The binder covers a surface of the competence protein ComK from Faecalicoccus where a β-strand runs beside a helix. The strand offers backbone hydrogen bonds and aromatic side chains, while the helix mixes nonpolar residues with arginines. All structures here are predicted, and every verdict on binding is computed from them rather than measured.

Target sequence: MRCFFMTNYLYYNYANSSVCKVAEEQIEYEPCSSVHRYFDQECLRHGSTLKGRKTAYANQMNQKQYIPVIVQEKPHCIFFPIKPLDDPKNIWICYEKIDFVTYNKKICTIHFKDHTCLECEEPHRVQKQMRQIFRYLRRLDV

Starting binder, a 65-residue minibinder: NENIKIEEKGGKILFEPAIDEEDPDDPIYVMKEVEIPKDVKTKKEIKKFARKLGKEILKRLKAQQ

Co-folded model of the target and the binder:
């Protein structure tokens, strides 16, 4: 099953009040008051609410912070944050678009299936999130 | 050996081999989710497969430079 989203990662641009969605070296700007509202609208399109999705994941994975958003389940489309939700530098990465990640102590490079990449300074957070999402998806494949 | 983390579930693995140890204090690792080939069955074979894949990824990264 494949993720329908054409987005490798997204972030919020406060200068133009938009969610910036990045894929294939292009940025699509979607006017929206916050990332929270953007994800809630996307969850609603797929028959859920953002709050419901976050609560379910948090309980199932015993995770209290950095809760991913499962926008869609068939096929799965999951965005995970790498910084606190109120951090203006936060980025949300689509798990299903990742080919592989390379990292050392300080730097993490996410290599997407479309052969583009994203460099960040959160290698520990990316590792934790990918392990949890991997486990989450394999629980569902029971 | 001890620097490889492998988690296997549902016919897939998530593995984290070291791929570049030029700086022994700060190696470069890969993290990747892959399907286990049908002819790979034991934990020894899975580890060998994971190491081979890490080397292939390193070759790809060097070729991109």
């Amino acid at each position: 099953m494949r993720c329908f989203f054409m987005t490798n990662y997204l972030y919020y641009n406060y200068a133009n009040s938009s969610v910036c969605k990045v894929a294939e070296e292009q940025i699509e700007y979607e006017p929206c008051s916050s990332v929270h509202r953007y994800f809630d609208q996307e969850c609603l399109r797929h028959g859920s609410t953002l709050k419901g999705r976050k609560t379910a994941y948090a309980n199932q994975m015993n995770q209290k912070q950095y809760i991913p958003v499962i926008v869609q389940e068939k096929p799965h489309c999951i965005f995970f944050p790498i910084k606190p939700l109120d951090d203006p530098k936060n980025i949300w990465i689509c798990y299903e678009k990742i080919d592989f990640v390379t990292y050392n102590k300080k730097i993490c490079t996410i290599h997407f299936k479309d052969h583009t990449c994203l460099e960040c300074e959160e290698p520990h957070r990316v590792q934790k999130q990918m392990r949890q999402i991997f486990r989450y998806l394999r629980r569902l494949d029971v | 050996n001890e620097n490889i983390k492998i988690e296997e579930k549902g016919g897939k693995i998530l593995f984290e081999p070291a791929i570049d140890e030029e700086d022994p204090d700060d190696p470069i690792y890969v993290m990747k989710e892959v399907e286990i080939p049908k002819d790979v069955k034991t934990k020894k074979e899975i580890k060998k497969f994971a190491r081979k894949l890490g080397k292939e990824i390193l070759k790809r990264l060097k070729a991109q430079q």

Each candidate carries one mutation in the binder and is compared with the parent sequence, the best design up to that point.

## Candidate 1: Tyr29Arg

Tyr29, in the binder's third strand, pairs backbone to backbone with the target's Tyr103 and packs against it. The likely effect of Tyr29Arg is that predicted binding gets neither stronger nor weaker. Arginine keeps both interactions, which suggests that an aromatic ring is dispensable here. The parent sequence stays.

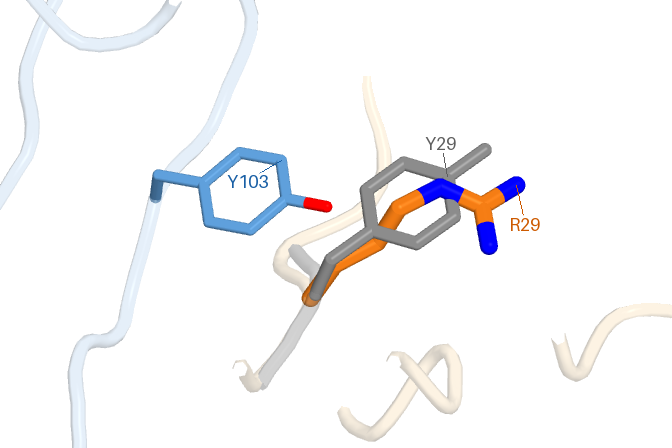
Tyr29Arg beside the target's Tyr103, with the old side chain gray, the new one orange and target residues blue. These views use one predicted model apiece and draw its polar contacts as dashes; the text goes by what most predictions agree on, which may be fewer bonds.

## Candidate 2: Glu16Gln

The binder's loop residue Glu16 hydrogen-bonds to the target's Tyr103 and forms a salt bridge with Arg131. There is reason to expect that Glu16Gln leaves binding about the same. Glutamine gives up the salt bridge but bonds to both Tyr103 and Gln127, perhaps an even trade. The mutation is not kept.

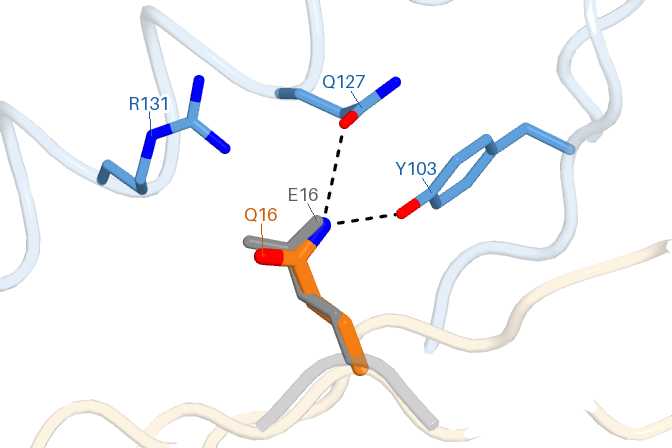
Glu16Gln with the target's Tyr103, Gln127 and Arg131.

## Candidate 3: Ile57Leu

Ile57, on the binder's helix, rests against the target's Phe100. Ile57Leu appears to have essentially no effect on predicted binding. Leucine touches the same ring, and its similar size and hydrophobicity probably make the two interchangeable. Isoleucine remains.

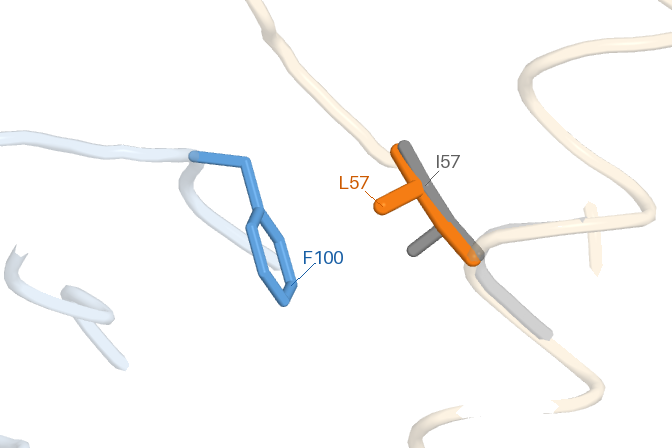
Ile57Leu beside the target's Phe100.

## Candidate 4: Met31Leu

Met31, in the binder's third strand, pairs with the backbone of the target's Val101 and lays its side chain against Gln127, Met130 and Arg131. For Met31Leu, computed binding is steady. Leucine loses only the Arg131 contact and seems to fill the space adequately. The parent sequence is unchanged.

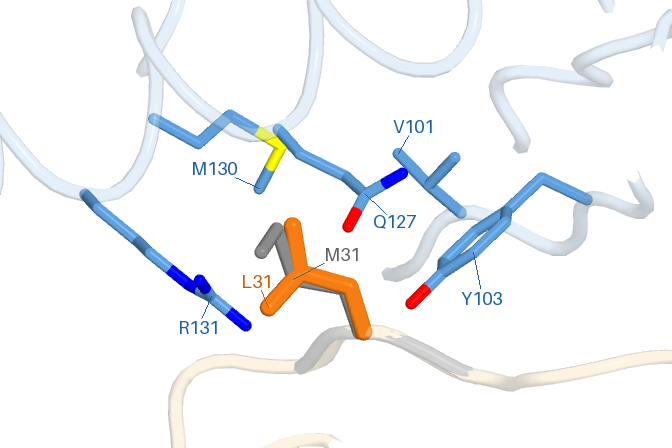
Met31Leu among the target's Val101, Tyr103, Gln127, Met130 and Arg131.

## Candidate 5: Glu16Asp

This mutation shortens the binder's acidic link to the target's Tyr103 and Arg131 by one carbon. The likely effect of Glu16Asp is stronger predicted binding. Aspartate keeps the hydrogen bond and salt bridge and also packs against Tyr103, while the binder's Glu7 gains a salt bridge to Arg131. The shorter, less flexible side chain may seat the loop more snugly. This candidate becomes the parent sequence.

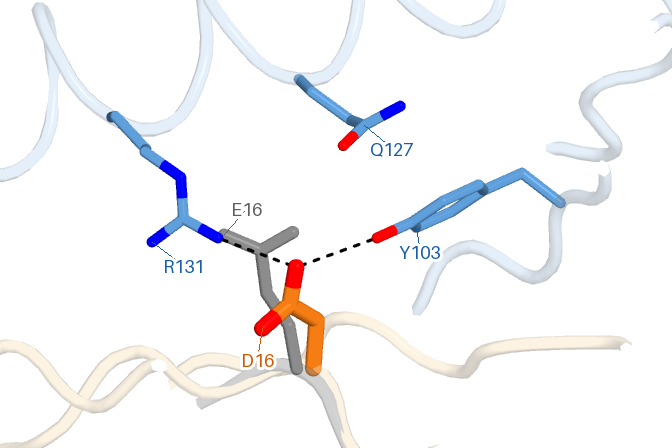
Glu16Asp with the target's Tyr103, Gln127 and Arg131.

## Candidate 6: Leu14Glu

Leu14, in the binder's second strand, lies against Met130, Arg131 and Phe134 of the target helix. There is reason to expect that Leu14Glu makes binding weaker. Glutamate bonds to Tyr103 and pairs with Arg131, but the nonpolar packing disappears, and the binder's Glu7 also loses its hold on Phe134 and Arg135. New polar contacts apparently cannot pay for uncovering this hydrophobic patch. Leucine stays.

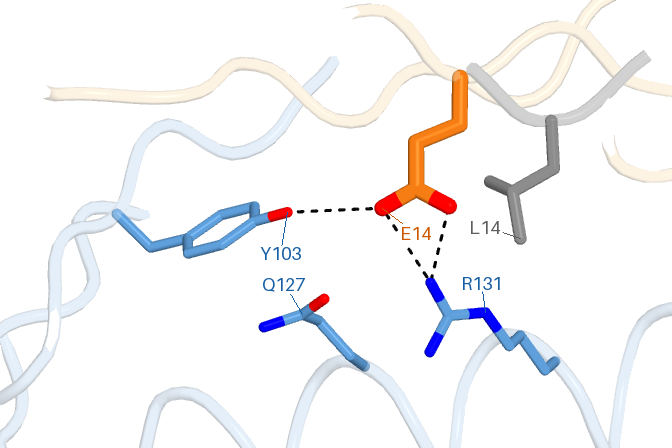
Leu14Glu with the target's Tyr103, Gln127 and Arg131, the old binder laid onto the new pose.

## Candidate 7: Ile57Tyr

Here the binder's aliphatic contact with the target's Phe100 becomes aromatic. Ile57Tyr appears to impair predicted binding severely. Tyrosine still touches Phe100, but the binder's Leu61 no longer does. Since leucine is tolerated at position 57, the probable trouble is a bulky ring that disturbs how the binder's helix sits. The mutation is dropped.

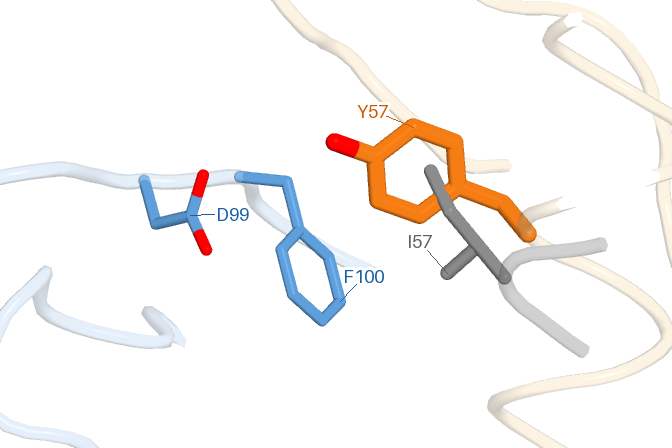
Ile57Tyr with the target's Asp99 and Phe100.

## Candidate 8: Lys12Pro

Lys12, in the binder's second strand, packs on the target's Phe134, with its positive charge near that of Arg138. For Lys12Pro, predicted binding is lower. Proline removes the repulsion and touches Arg138, but it leaves Phe134, and the binder's Lys9 loses contact with Arg138. Lacking an amide hydrogen and restricted in geometry, proline may distort the strand. Lysine is retained.

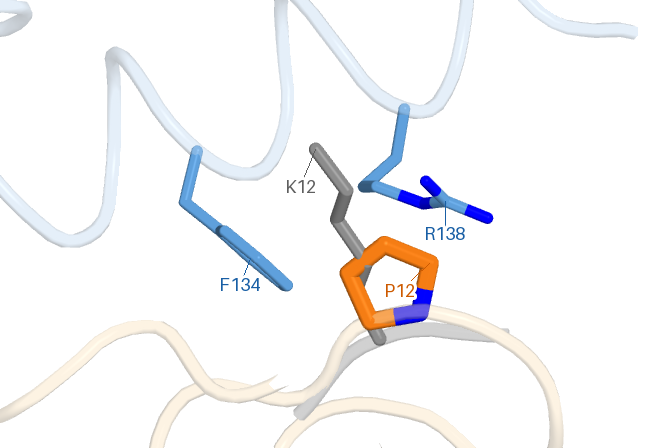
Lys12Pro with the target's Phe134 and Arg138.

## Candidate 9: Val30Asn

Val30, in the binder's third strand, touches the target's Phe100 in the parent sequence. The likely effect of Val30Asn is that predicted binding gets much weaker. The variant finds no reliable placement on the target, so its contacts cannot explain the result. One possibility is that polar asparagine, less suited to strands than valine, unsettles the segment that pairs with ComK. Valine stays.

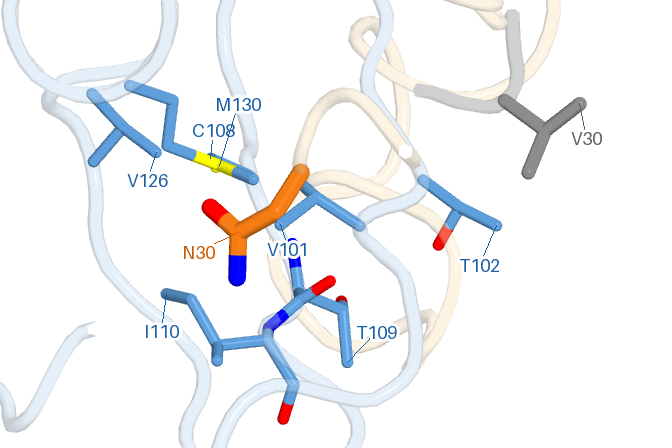
Val30Asn, laid onto the earlier design's pose, with the target's Val101, Thr102, Cys108, Thr109, Ile110, Val126 and Met130.

## Candidate 10: Asp25Ser

Asp25, in a binder loop, hydrogen-bonds through its backbone to the target's Lys105. There is reason to expect that Asp25Ser makes binding neither stronger nor weaker. Serine preserves the bond, as suits an interaction that does not use the side chain. The parent sequence stands.

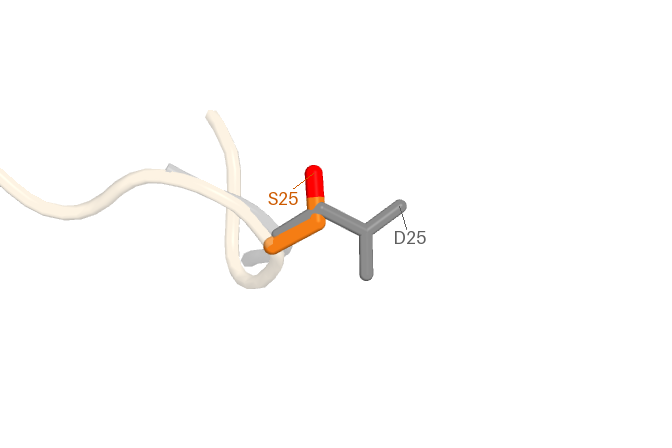
Asp25Ser, with no target residue close enough to be drawn.

## Candidate 11: Lys9Arg

Lys9, in the binder's first strand, leans on the target's Arg138. Lys9Arg appears to improve predicted binding. Arginine packs against Phe134, Leu137 and Arg138 and hydrogen-bonds to the backbone of Val142. Nearby, the binder's Glu7 replaces Glu33 as the salt-bridge partner of Arg138, giving up Arg131, and the backbone of the binder's Glu8 also bonds to Arg138. The longer reach and flat guanidinium group probably help fasten this end of the interface. The candidate becomes the new parent sequence.

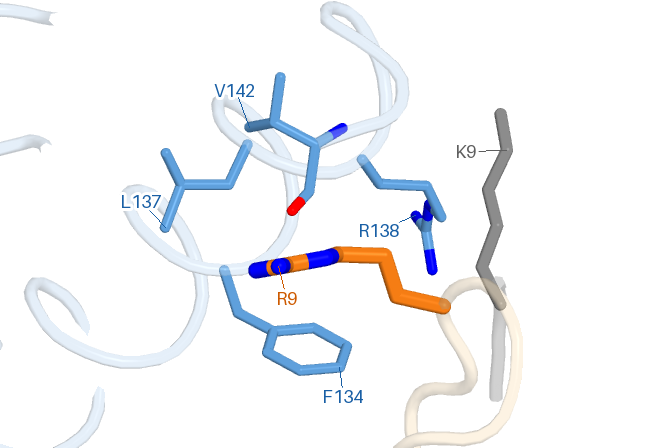
Lys9Arg with the target's Phe134, Leu137, Arg138 and Val142.

## Candidate 12: Met31Phe

In the current parent sequence, Met31 pairs with the target's Val101 and packs on Gln127 and Met130. For Met31Phe, computed binding is far lower. The ring keeps these contacts and adds packing against Val101, Tyr103 and Arg131, but the binder's Leu14 loses Met130. The additional contacts may reflect crowding more than fit. Methionine remains.

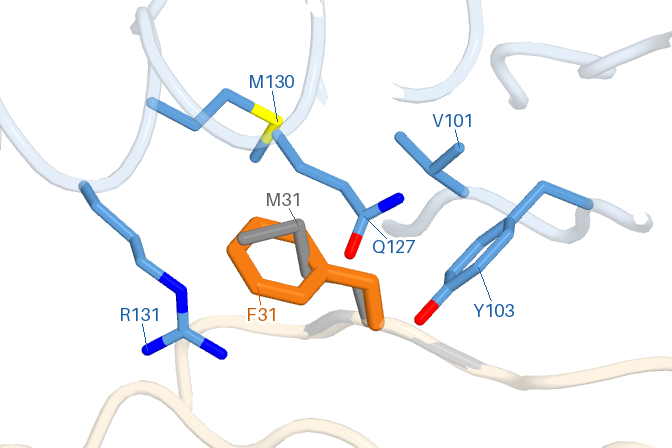
Met31Phe among the target's Val101, Tyr103, Gln127, Met130 and Arg131.

## Candidate 13: Met31Ile

The same binder position, facing the target's Gln127 and Met130, now takes a β-branched side chain. The likely effect of Met31Ile is weaker predicted binding. Like phenylalanine, isoleucine adds packing against Val101 and Tyr103 while the binder's Leu14 parts from Met130. Given that leucine is tolerated in the starting design, this site seems to prefer a side chain that is slim near the backbone and has no ring. The mutation is set aside.

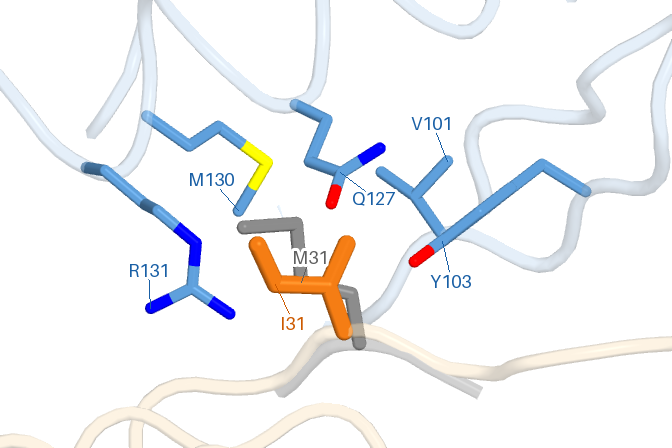
Met31Ile among the target's Val101, Tyr103, Gln127, Met130 and Arg131.

## Candidate 14: Glu33Asp

Glu33, in the binder's third strand, hydrogen-bonds to the target's Tyr95 and packs on Phe134. There is reason to expect that Glu33Asp makes binding weaker. Aspartate keeps both contacts, packs on Tyr95 and gains a salt bridge with Arg138. However, the binder's Glu7 and Glu8 lose their bonds to that arginine, and its Arg9 leaves the target's Leu137. The shorter acid may draw Arg138 away from a more useful network. Glutamate stays.

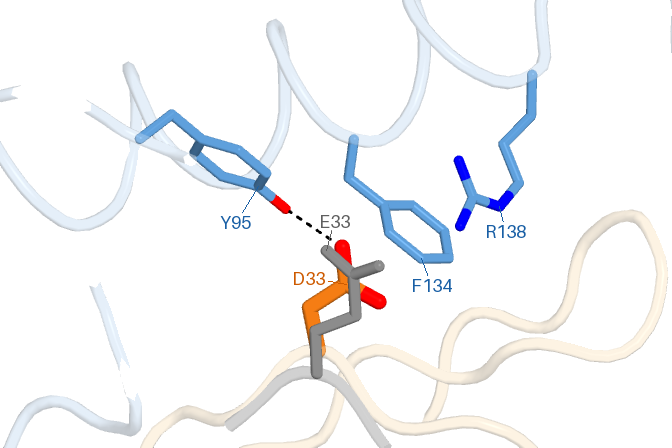
Glu33Asp with the target's Tyr95, Phe134 and Arg138.

## Candidate 15: Leu61Gly

Leu61, on the binder's helix, packs against the target's Phe100 and His111. Leu61Gly appears to impair predicted binding greatly. Glycine makes no consistent contact with the target. The lost nonpolar cover is the probable cause, though glycine may also loosen the helix. Leucine is kept.

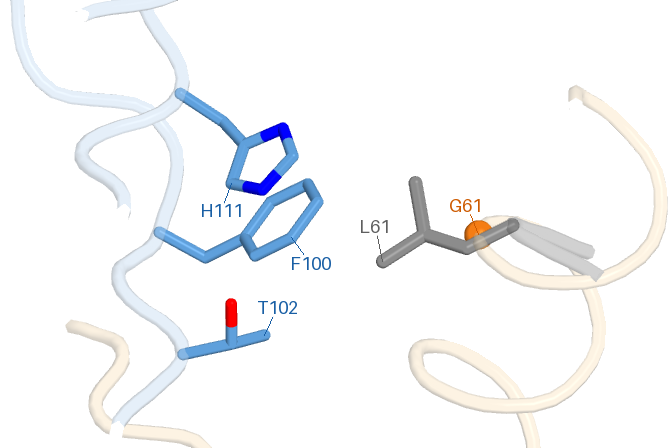
Leu61Gly with the target's Phe100, Thr102 and His111.

## Candidate 16: Glu7Trp

Glu7, in the binder's first strand, packs on the target's Phe134 and Arg135 and forms salt bridges with Arg135 and Arg138. For Glu7Trp, predicted binding is lower. Tryptophan lies against Arg131 and Phe134 but can make neither salt bridge. Among these arginines, negative charge seems worth more than a large aromatic face. The parent sequence holds.

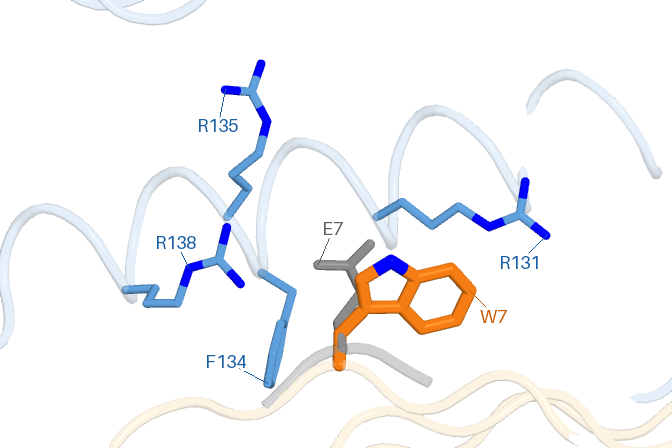
Glu7Trp with the target's Arg131, Phe134, Arg135 and Arg138.

## Candidate 17: Lys32Leu

Lys32, in the binder's third strand, packs on the target's Phe100 and engages Asp99 through both a salt bridge and a hydrogen bond to its backbone. The likely effect of Lys32Leu is that predicted binding gets much weaker. Leucine keeps only the packing, and the binder's Leu61 slips off the target's His111. Lysine probably suits this spot because its carbon chain covers the ring while its amine reaches the acid. It stays.

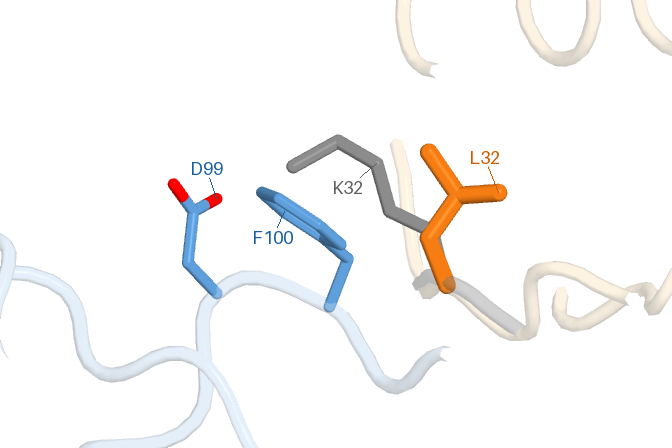
Lys32Leu with the target's Asp99 and Phe100.

## Candidate 18: Asp16Glu

The binder's Asp16 packs on and hydrogen-bonds to the target's Tyr103, and pairs with Arg131. There is reason to expect that Asp16Glu, which restores the original residue, makes binding weaker. Glutamate retains both polar interactions but loses the packing. This mirrors the forward mutation and supports the inference that length matters here. Aspartate remains.

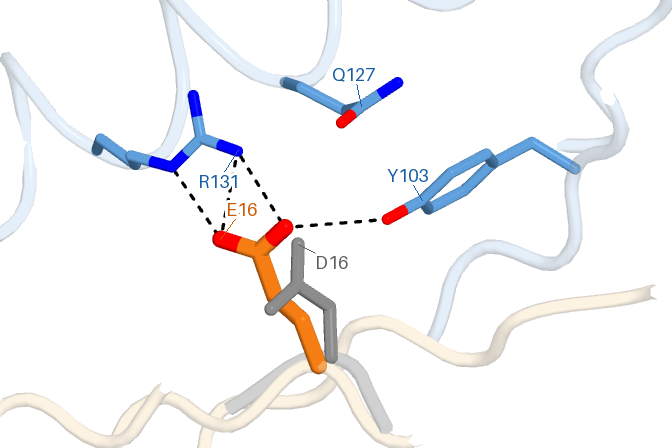
Asp16Glu with the target's Tyr103, Gln127 and Arg131.

## The resulting design

The best design is candidate 11, carrying Lys9Arg/Glu16Asp. It is predicted to bind far better than the starting binder, and its interface is modelled with confidence.

Final sequence: NENIKIEERGGKILFDPAIDEEDPDDPIYVMKEVEIPKDVKTKKEIKKFARKLGKEILKRLKAQQ

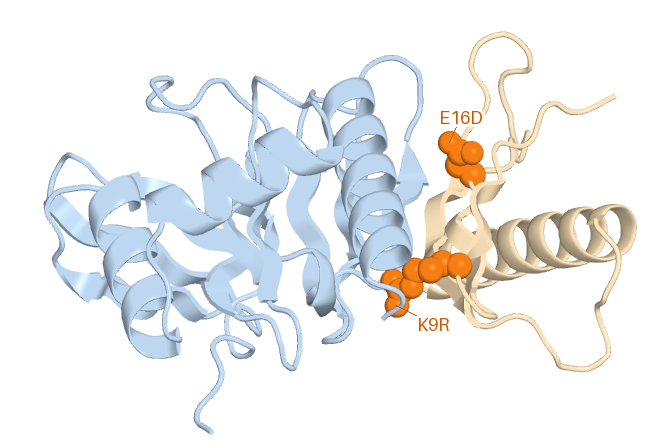
The whole final complex, with the target pale blue, the binder pale orange and the side chains that differ from the start as orange spheres.

Along the target's strand, the predictions favor backbone pairing of binder positions 29 and 31 with Tyr103 and Val101. Position 31 suits methionine or leucine, while position 29 accepts tyrosine or arginine. The target's Phe100 calls for aliphatic cover from valine at 30, isoleucine or leucine at 57 and leucine at 61, with lysine at 32 reaching on to Asp99.

Along the target's helix, they favor leucine at binder position 14 over Met130 and Phe134, surrounded by charged residues of suitable length. These are a short aspartate at 16 for Tyr103 and Arg131, glutamate at 7 for Arg135 and Arg138, glutamate at 33 for Tyr95, and arginine at 9 extending to Leu137 and Val142.

The substitutions they disfavor are rings at binder positions 31 and 57, β-branching at 31, proline at 12, polar residues at 14 and 30, glycine at 61, and hydrophobic replacements for the charges at 7 and 32.